Editing a minibinder against a DinB family protein

The target was a DinB family protein from Bacteroidota.

Target sequence: MNIEAIAAAYELQTSWFVHALENISEEESITSFAENFNPIKWIAGHLTDARMTVVSLLTDTPVHSTYKKQFGKGSSNLMDASFPTLEQIKTDWRSISEELKIGLTDLTNEKLQAKPPFQTSIPDETFLGLITYFVIHESFHIGQLSISRKLIQKPTMAMGRLIAV

Starting binder sequence: MSRSDLSEEELEKLMKVFMSDMFDGNEEYIELVENDPELMEDFMDAMEAMLAVMTREQVEKYLSR

Folding the sequences together gives this model.
């Protein structure tokens, strides 16, 4: 059972997210570097929405509908004044990360082996496979943040040396 | 799993598939990572975090897509 490994990966990636957004201004967060690159704010919101989705699945509660609309898969990456600030996204990240930790602690073997509500690119038709996908998806987008930091001439994240917060 | 649990061929294949999936096949991202040792290190760290949550069976299924 990989739930301990999943929890450890989420804790590490909680720290990676925080570090990736250090010293990023609101203006920098909405900058479009090229047509094929998502702004830092969109990535941050998208990652937060993904954690909200996992928590909703763990607790059988509704998803955060505004975050899903603004940052969910297929949403527009054009950031305007109707979007939360980067600082608000960081606050929501901290909040949802605590809820995620609790939800993972309460997870039963029965739920882990249950059929997932939707399929992902991980061909494992269990709830465990679904959560594994979400951990991998998060790692993908944090990797994209590392590139964005390089493009705005910030220090790299040095991801292998970060300590969980 | 860890990197050391994979053959050289498995590792090379995983790196290609993971990088393509991470960047949605965006060649501009991929070239940046491949030509920058610091970004490559970050990519390898992300891949190792992914492997840590996967079983061999999951890795084999992932590679066969």
């Amino acid at each position: 059972m990989n739930i301990e490994a999943i929890a450890a990966a989420y804790e590490l990636q909680t720290s990676w997210f925080v570090h990736a957004l250090e010293n990023i201004s609101e203006e920098e967060s909405i900058t479009s570097f090229a047509e094929n690159f998502n702004p830092i704010k969109w990535i941050a919101g998208h990652l937060t929405d993904a954690r909200m989705t996992v928590v909703s699945l763990l607790t059988d509660t509704p998803v955060h509908s505004t975050y899903k609309k603004q940052f969910g898969k297929g949403s527009s990456n054009l950031m305007d004044a109707s979007f939360p600030t980067l600082e608000q996204i960081k606050t929501d990240w901290r909040s949802i990360s605590e809820e995620l930790k609790i939800g993972l602690t309460d997870l039963t073997n029965e739920k882990l082996q249950a059929k997932p509500p939707f399929q992902t690119s991980i061909p494992d038709e269990t709830f465990l496979g679904l959560i594994t996908y979400f951990v991998i998806h998060e790692s993908f987008h944090i990797g994209q943040l590392s590139i964005s930091r390089k493009l705005i001439q910030k220090p790299t994240m040095a991801m292998g040396r970060l300590i969980a917060v | 799993m860890s990197r050391s649990d994979l053959s050289e061929e498995e590792l090379e294949k995983l790196m290609k598939v993971f990088m393509s999936d991470m960047f949605d096949g965006n060649e501009e991202y991929i070239e940046l990572v491949e030509n920058d040792p610091e970004l490559m290190e970050d990519f390898m760290d992300a891949m190792e975090a992914m492997l840590a949550v996967m079983t061999r069976e999951q890795v084999e299924k992932y590679l066969s897509r």

Every structure and every judgment about binding here came from prediction, not measurement.

The first design carried Tyr62→His in the binder's fourth helix, where tyrosine had rested against the target's Ile122. Predicted affinity decreased, and the starting binder was retained. The variant could not be placed reliably on the target, but a smaller, more polar ring may have covered isoleucine less well.

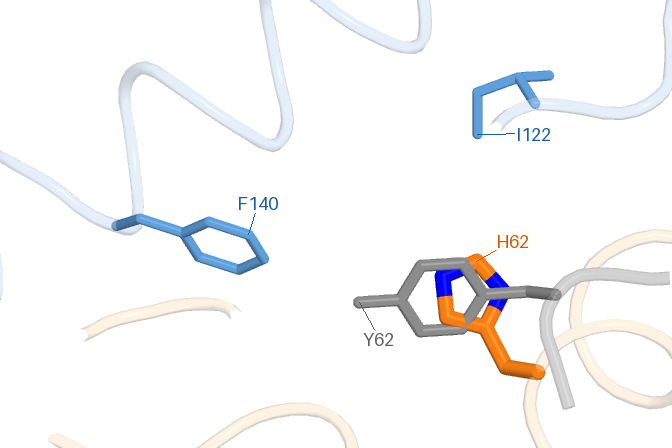
Tyr62→His near target Ile122 and Phe140, with the old side chain gray, the new one orange and target residues blue. These views use one predicted model apiece and draw its polar contacts as dashes; the discussion ignores those that don't recur across predictions.

Asp45→Ser and Met50→Glu were paired in the third helix. Asp45 had touched target Met159 and Gly160, hydrogen bonding to the latter's backbone, while Met50 lay against target Ile136. The pair was predicted to be harmful. No dependable bound structure emerged; disturbing the hydrogen bond or putting a charge beside isoleucine could each have been responsible.

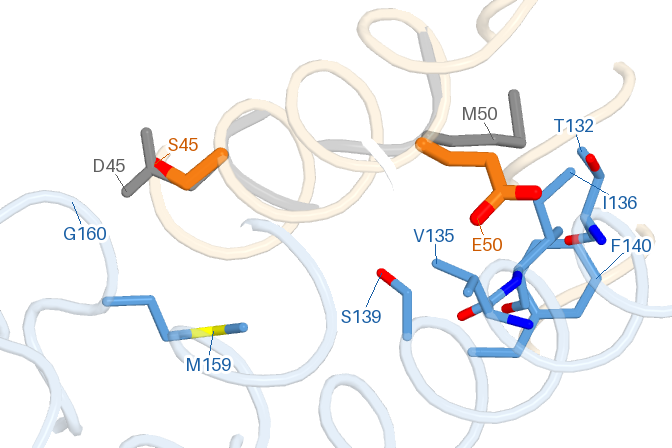
Met50→Glu and Asp45→Ser overlaid on the earlier design's pose, near target Ile136, Met159 and Gly160.

Another design combined Asp42→Glu and Ala49→Ser in the same helix. Asp42 had hydrogen bonded to target Ser146 and the backbone of Met159, and Ala49 had touched target Trp16. The modelled interaction got weaker. The new contacts were uncertain, though a longer acid might have overshot its partners, and serine might have suited the aromatic neighbor poorly.

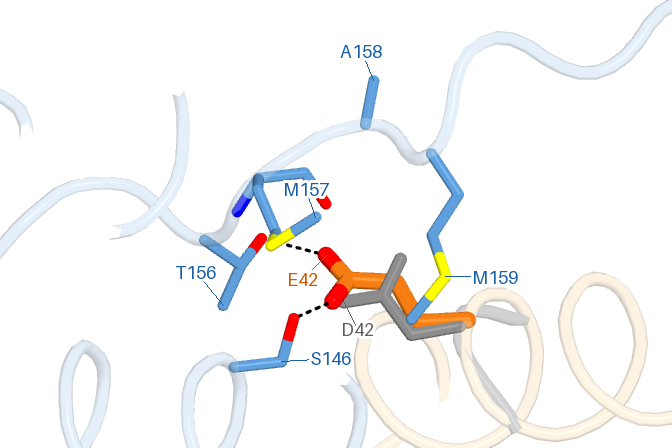
Asp42→Glu beside target Ser146 and Met159.

Asp42→Gln then changed that hydrogen-bonding aspartate alone. This edit was expected to reduce affinity and gave no trustworthy pose. Glutamine is longer and neutral, so the site plausibly preferred a short carboxylate, a good acceptor for hydroxyl and backbone NH groups.

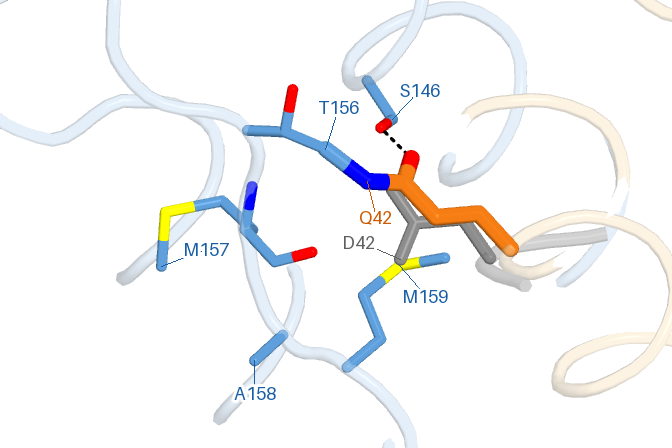
Asp42→Gln with target Ser146 and the stretch from Thr156 to Met159.

Leu39→Met altered a third-helix residue lying against target Ile147 and Lys150. Predicted affinity decreased, leaving the starting binder as the best design so far. The bound arrangement was unresolved, but flexible methionine may have fitted less snugly than branched leucine.

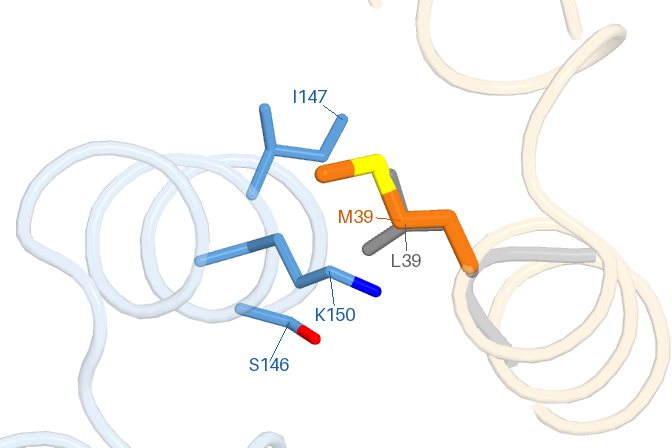
Leu39→Met near target Ser146, Ile147 and Lys150.

Ala49→Val enlarged the binder side chain facing target Trp16. The modelled interaction got stronger, and the edit was carried forward. Valine touched the same tryptophan, and its two extra methyl groups probably buried more of the ring's nonpolar surface.

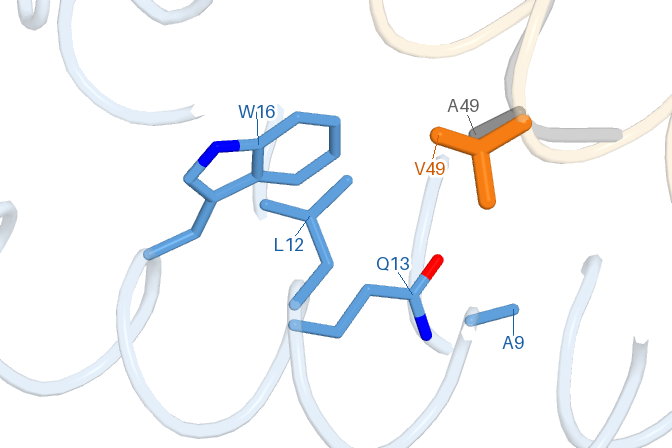
Ala49→Val among target Ala9, Leu12, Gln13 and Trp16.

Met47→Ser and Val53→Glu followed, both in the third helix. Met47 had no consistent partner, whereas Val53 nestled among target Ala5, Ile6, Thr132, Val135 and Ile136. Predicted affinity decreased sharply. No reliable complex was obtained. Forcing a charge into that largely hydrophobic pocket, at the cost of its surrounding water, was the likelier cause, although the edits were not separated.

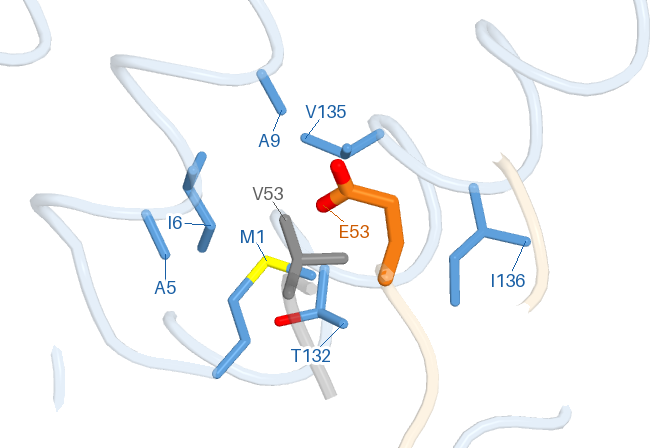
Val53→Glu among target Ala5, Ile6, Thr132, Val135 and Ile136.

The next design joined Glu28→Ile and Tyr29→Phe in the second helix with Tyr62→His. Glu28 had grazed target Phe37, Tyr29 had leaned on target Phe37 and Ile147, and Tyr62 by now had no stable contact. Together they were predicted to be harmful. Phe29 kept Phe37 but lost Ile147, while Ile28 and His62 made no lasting contact. Thinner packing may have mattered, but no single edit could be blamed.

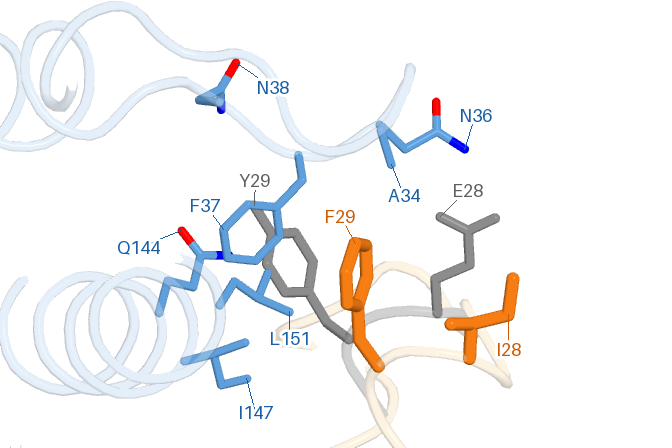
Tyr29→Phe and Glu28→Ile near target Asn36, Phe37 and Ile147.

Phe18→Tyr added a hydroxyl to a first-helix ring that touched target Phe140. Predicted affinity stayed about level, and the edit was not kept. Tyr18 hydrogen bonded to target Ser139 instead, apparently an even trade for the aromatic packing.

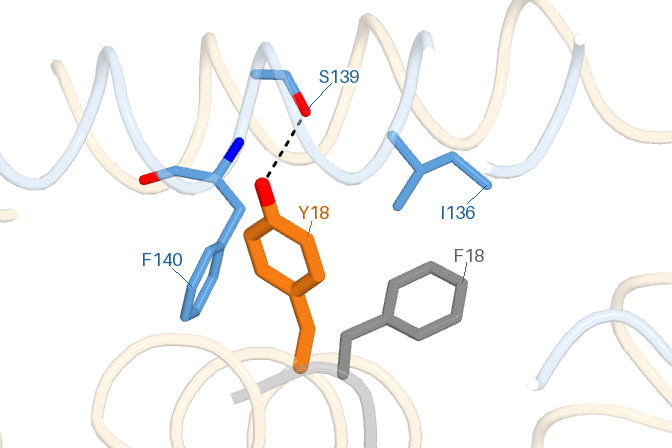
Phe18→Tyr beside target Ile136, Ser139 and Phe140.

Leu32→Tyr replaced a second-helix residue that only brushed target Ile147. It was predicted to be harmless but brought no advantage, so leucine stayed. Tyrosine reached target Phe37, Ile147 and Leu151; these broader contacts did not explain the unchanged result.

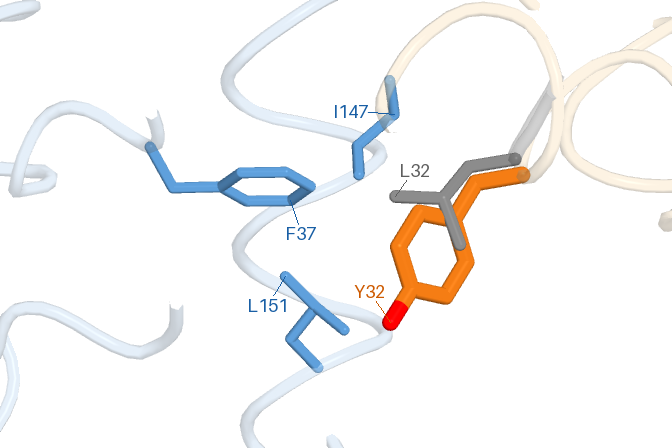
Leu32→Tyr with target Phe37, Ile147 and Leu151.

Tyr29→Phe returned, now with Ala52→Ser in the third helix and Gln58→Thr in the fourth. On the target, Tyr29 had contacted Phe37 and Ile147, Ala52 had skimmed Ala5, and Gln58 had lightly touched Ile122 and Asp124. The combination was expected to enhance affinity and became the best design so far. Phe29 met target Phe37 and Gln144, Ser52 grazed target Ala5 and Ala9, and Thr58 rested on target Pro123. Binder Asp21 also gained a hydrogen bond to target Ser121, and binder Phe43 settled against target Gly143 and Ile147. The benefit may therefore have come from a general reseating that could not be credited to one edit.

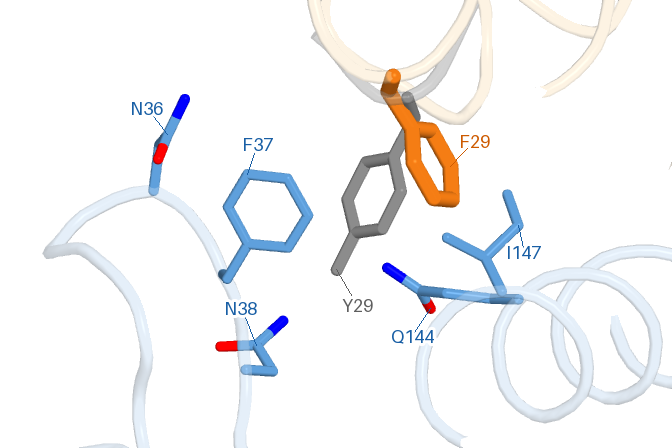
Tyr29→Phe near target Phe37, Gln144 and Ile147.

Thr55→Gln changed a binder loop residue touching target Met1. The modelled interaction was essentially unchanged, and threonine remained. Glutamine touched the same methionine, so its extra reach seemed to offer little.

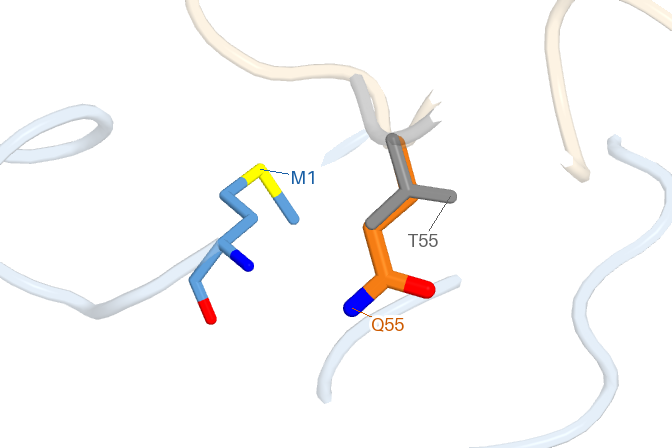
Thr55→Gln beside target Met1.

Glu27→Gln removed a charge from a second-helix position with no regular target partner. The edit was predicted to be harmless and was not adopted. Gln27 likewise stayed clear of the target, which probably explained the indifference, although binder Tyr62 gained a hydrogen bond to target Ser121.

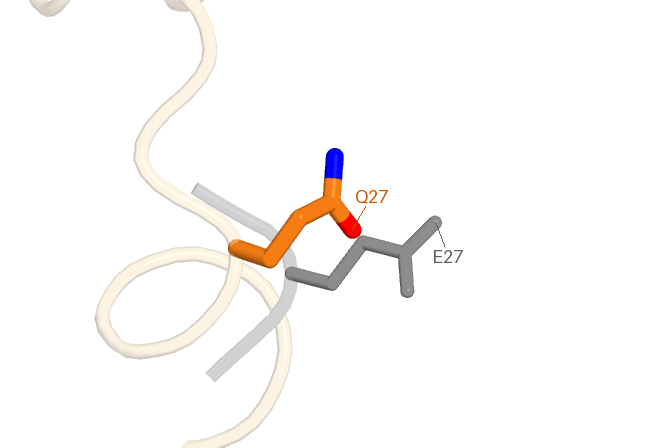
Glu27→Gln, with no target residue close enough to be drawn.

Glu28→Asp and Ala46→Gly shortened two side chains. Glu28 had just reached target Asn36, and Ala46, in the third helix, had sat against target Ser139. Predicted affinity hardly moved, and neither edit was retained. Asp28 had no stable partner, the Gly46 backbone hydrogen bonded to Ser139, and binder Phe43 lost a contact with target Phe140. Small gains and losses may have cancelled.

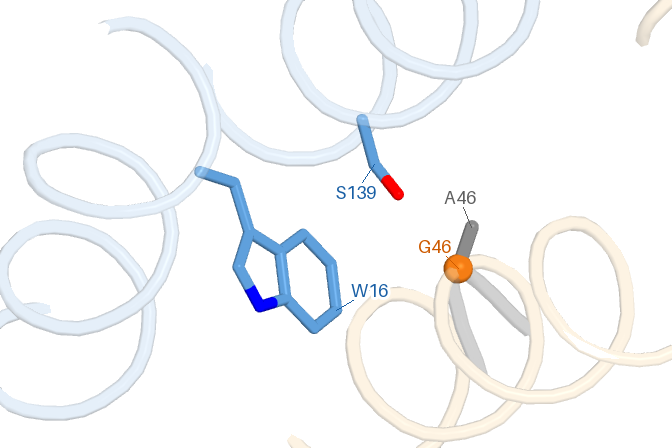
Ala46→Gly near target Trp16 and Ser139.

Phe29→Tyr, Asp42→Ala and Met50→Gln came together. On the target, Phe29 had touched Phe37 and Gln144, Asp42 had hydrogen bonded to Ser146 and touched Met159, and Met50 had covered Ile136, Ser139 and Phe140. The modelled interaction got much weaker. Tyr29 lay against target Ala34, Phe37 and Leu151, Gln50 kept methionine's partners and added a hydrogen bond to Ser139, and the binder's first-helix contacts shifted. Ala42 lost the hydrogen bond and scarcely reached its neighbors. That loss was a plausible cause, consistent with the earlier replacements of Asp42, though burying polar Gln50 could also have been costly.

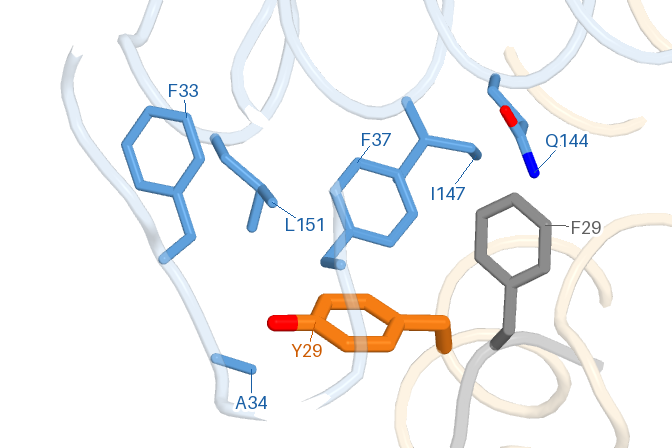
Phe29→Tyr among target Ala34, Phe37, Gln144 and Leu151.

Ala46→Leu put a larger side chain where alanine had touched target Ser139. Predicted affinity increased, and the edit joined the best design so far. Leucine kept Ser139 and reached target Trp16, Ile142 and Met159, probably filling a hydrophobic space that both alanine and glycine had left open. Meanwhile, binder Asp21 moved from target Ser121 to Phe140, and binder Met22 exchanged target Ile136 and His137 for Gly143 and a backbone hydrogen bond to Gln144.

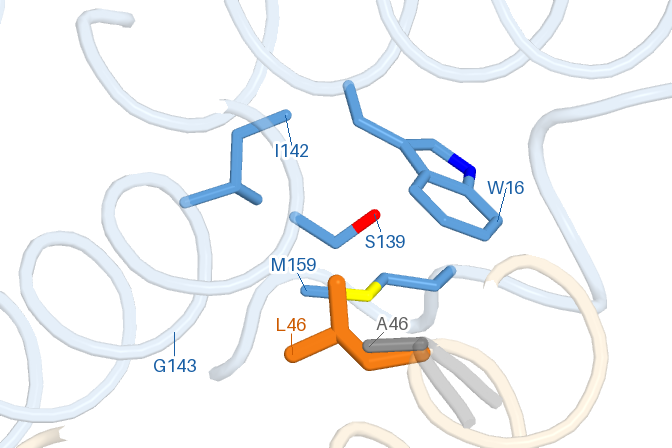
Ala46→Leu among target Trp16, Ser139, Ile142 and Met159.

Met22→Tyr altered that first-helix methionine, which lay against target Phe140 and Gly143. The edit was expected to reduce affinity. Tyrosine preserved the Phe140 contact and the backbone hydrogen bond to target Gln144 but lost Gly143. The rigid ring may have fitted poorly, and gains elsewhere, including a salt bridge from binder Glu38 to target Lys150, did not compensate.

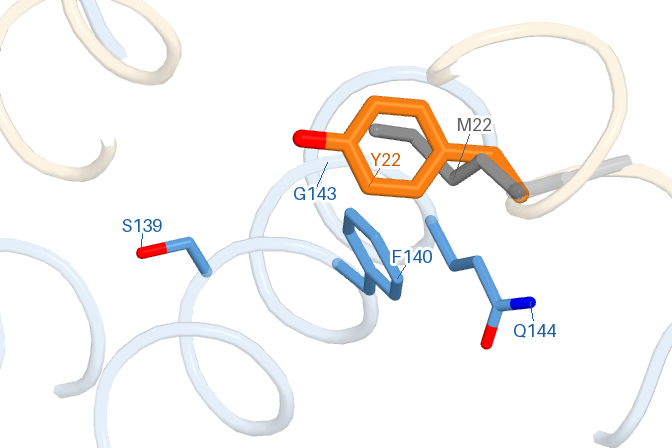
Met22→Tyr beside target Phe140, Gly143 and Gln144.

Glu27→Gln was then combined with Phe43→Tyr. Glu27 still lacked a partner, while Phe43, in the third helix, rested on target Gly143 and Ile147. The pair was predicted to be helpful, and both edits were kept. Tyr43 hydrogen bonded to the backbone of Gly143 and Ile147 and pressed against target Gly143 and Ser146, while some packing elsewhere was rearranged or lost. Because Gln27 made no steady contact and had been neutral alone, the new hydroxyl was the likely source of the gain.

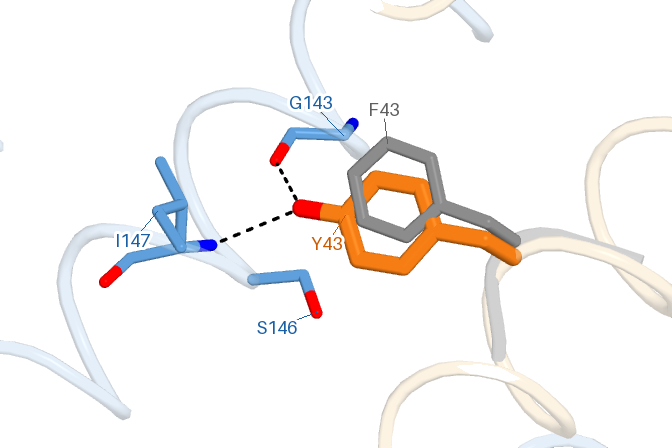
Phe43→Tyr with target Gly143, Ser146 and Ile147.

Phe18→Tyr, Met22→Leu and Leu39→Asn made up another design. Phe18 and Met22 had both touched target Phe140, Met22 had also engaged target Gly143 and Gln144, and Leu39 had lain along target Lys150. Predicted affinity decreased greatly, and all three were discarded. Tyr18 traded Phe140 for a hydrogen bond to target Ser139, Leu22 kept only Phe140, and Asn39 hardly reached Lys150. Since Phe18→Tyr alone had been neutral earlier, the lost contacts at binder positions 22 and 39 were the stronger suspects.

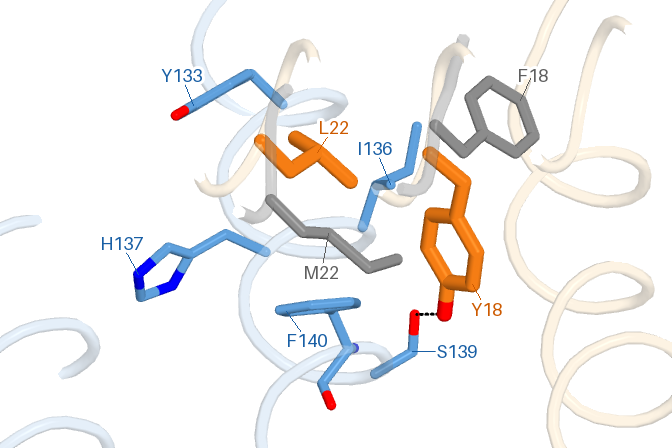
Met22→Leu and Phe18→Tyr near target Ser139 and Phe140, with the old binder overlaid on the new pose.

The best design overall carried Glu27→Gln, Tyr29→Phe, Phe43→Tyr, Ala46→Leu, Ala49→Val, Ala52→Ser and Gln58→Thr. Its predicted affinity was far greater than that of the starting binder, and its interface was modelled with confidence.

Final binder sequence: MSRSDLSEEELEKLMKVFMSDMFDGNQEFIELVENDPELMEDYMDLMEVMLSVMTRETVEKYLSR

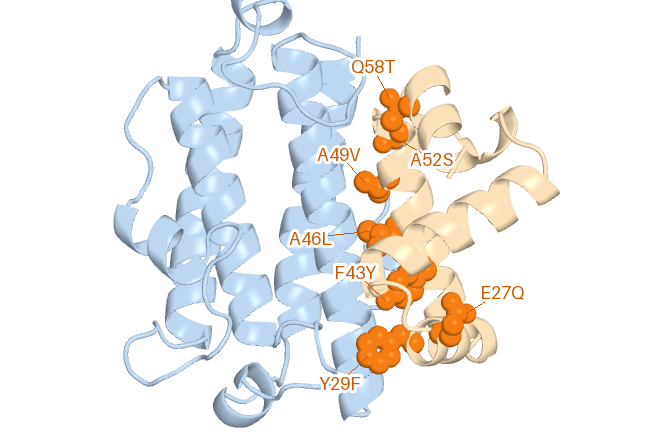
The whole final complex, with the target pale blue, the binder pale orange and side chains that differ from the start as orange spheres.

Against this target, the predictions favored a binder whose third helix carried much of the interface. Its nonpolar side chains suited the target's hydrophobic patches: leucine at binder position 46 against target Trp16, Ile142 and Met159, valine at 49 against Trp16, valine at 53 among target Ile6, Val135 and Ile136, and leucine at 39 along target Lys150. They also favored two polar anchors, a short aspartate at 42 for the target backbone from Met157 to Met159, and a tyrosine at 43 for the target backbone at Gly143 and Ile147. Around this core, binder Met22 and Met50 covered target Phe140, and an aromatic ring at binder position 29 met target Phe37.

The predictions argued against replacing binder Asp42, Leu39, Met22 or Tyr62 with the alternatives tried and, on the evidence of combined edits only, against polar or charged side chains at 50 and a charge at 53. Tyrosine at binder position 18 or 32 and glutamine at 27 or 55 were tolerated, but added nothing to predicted affinity on their own.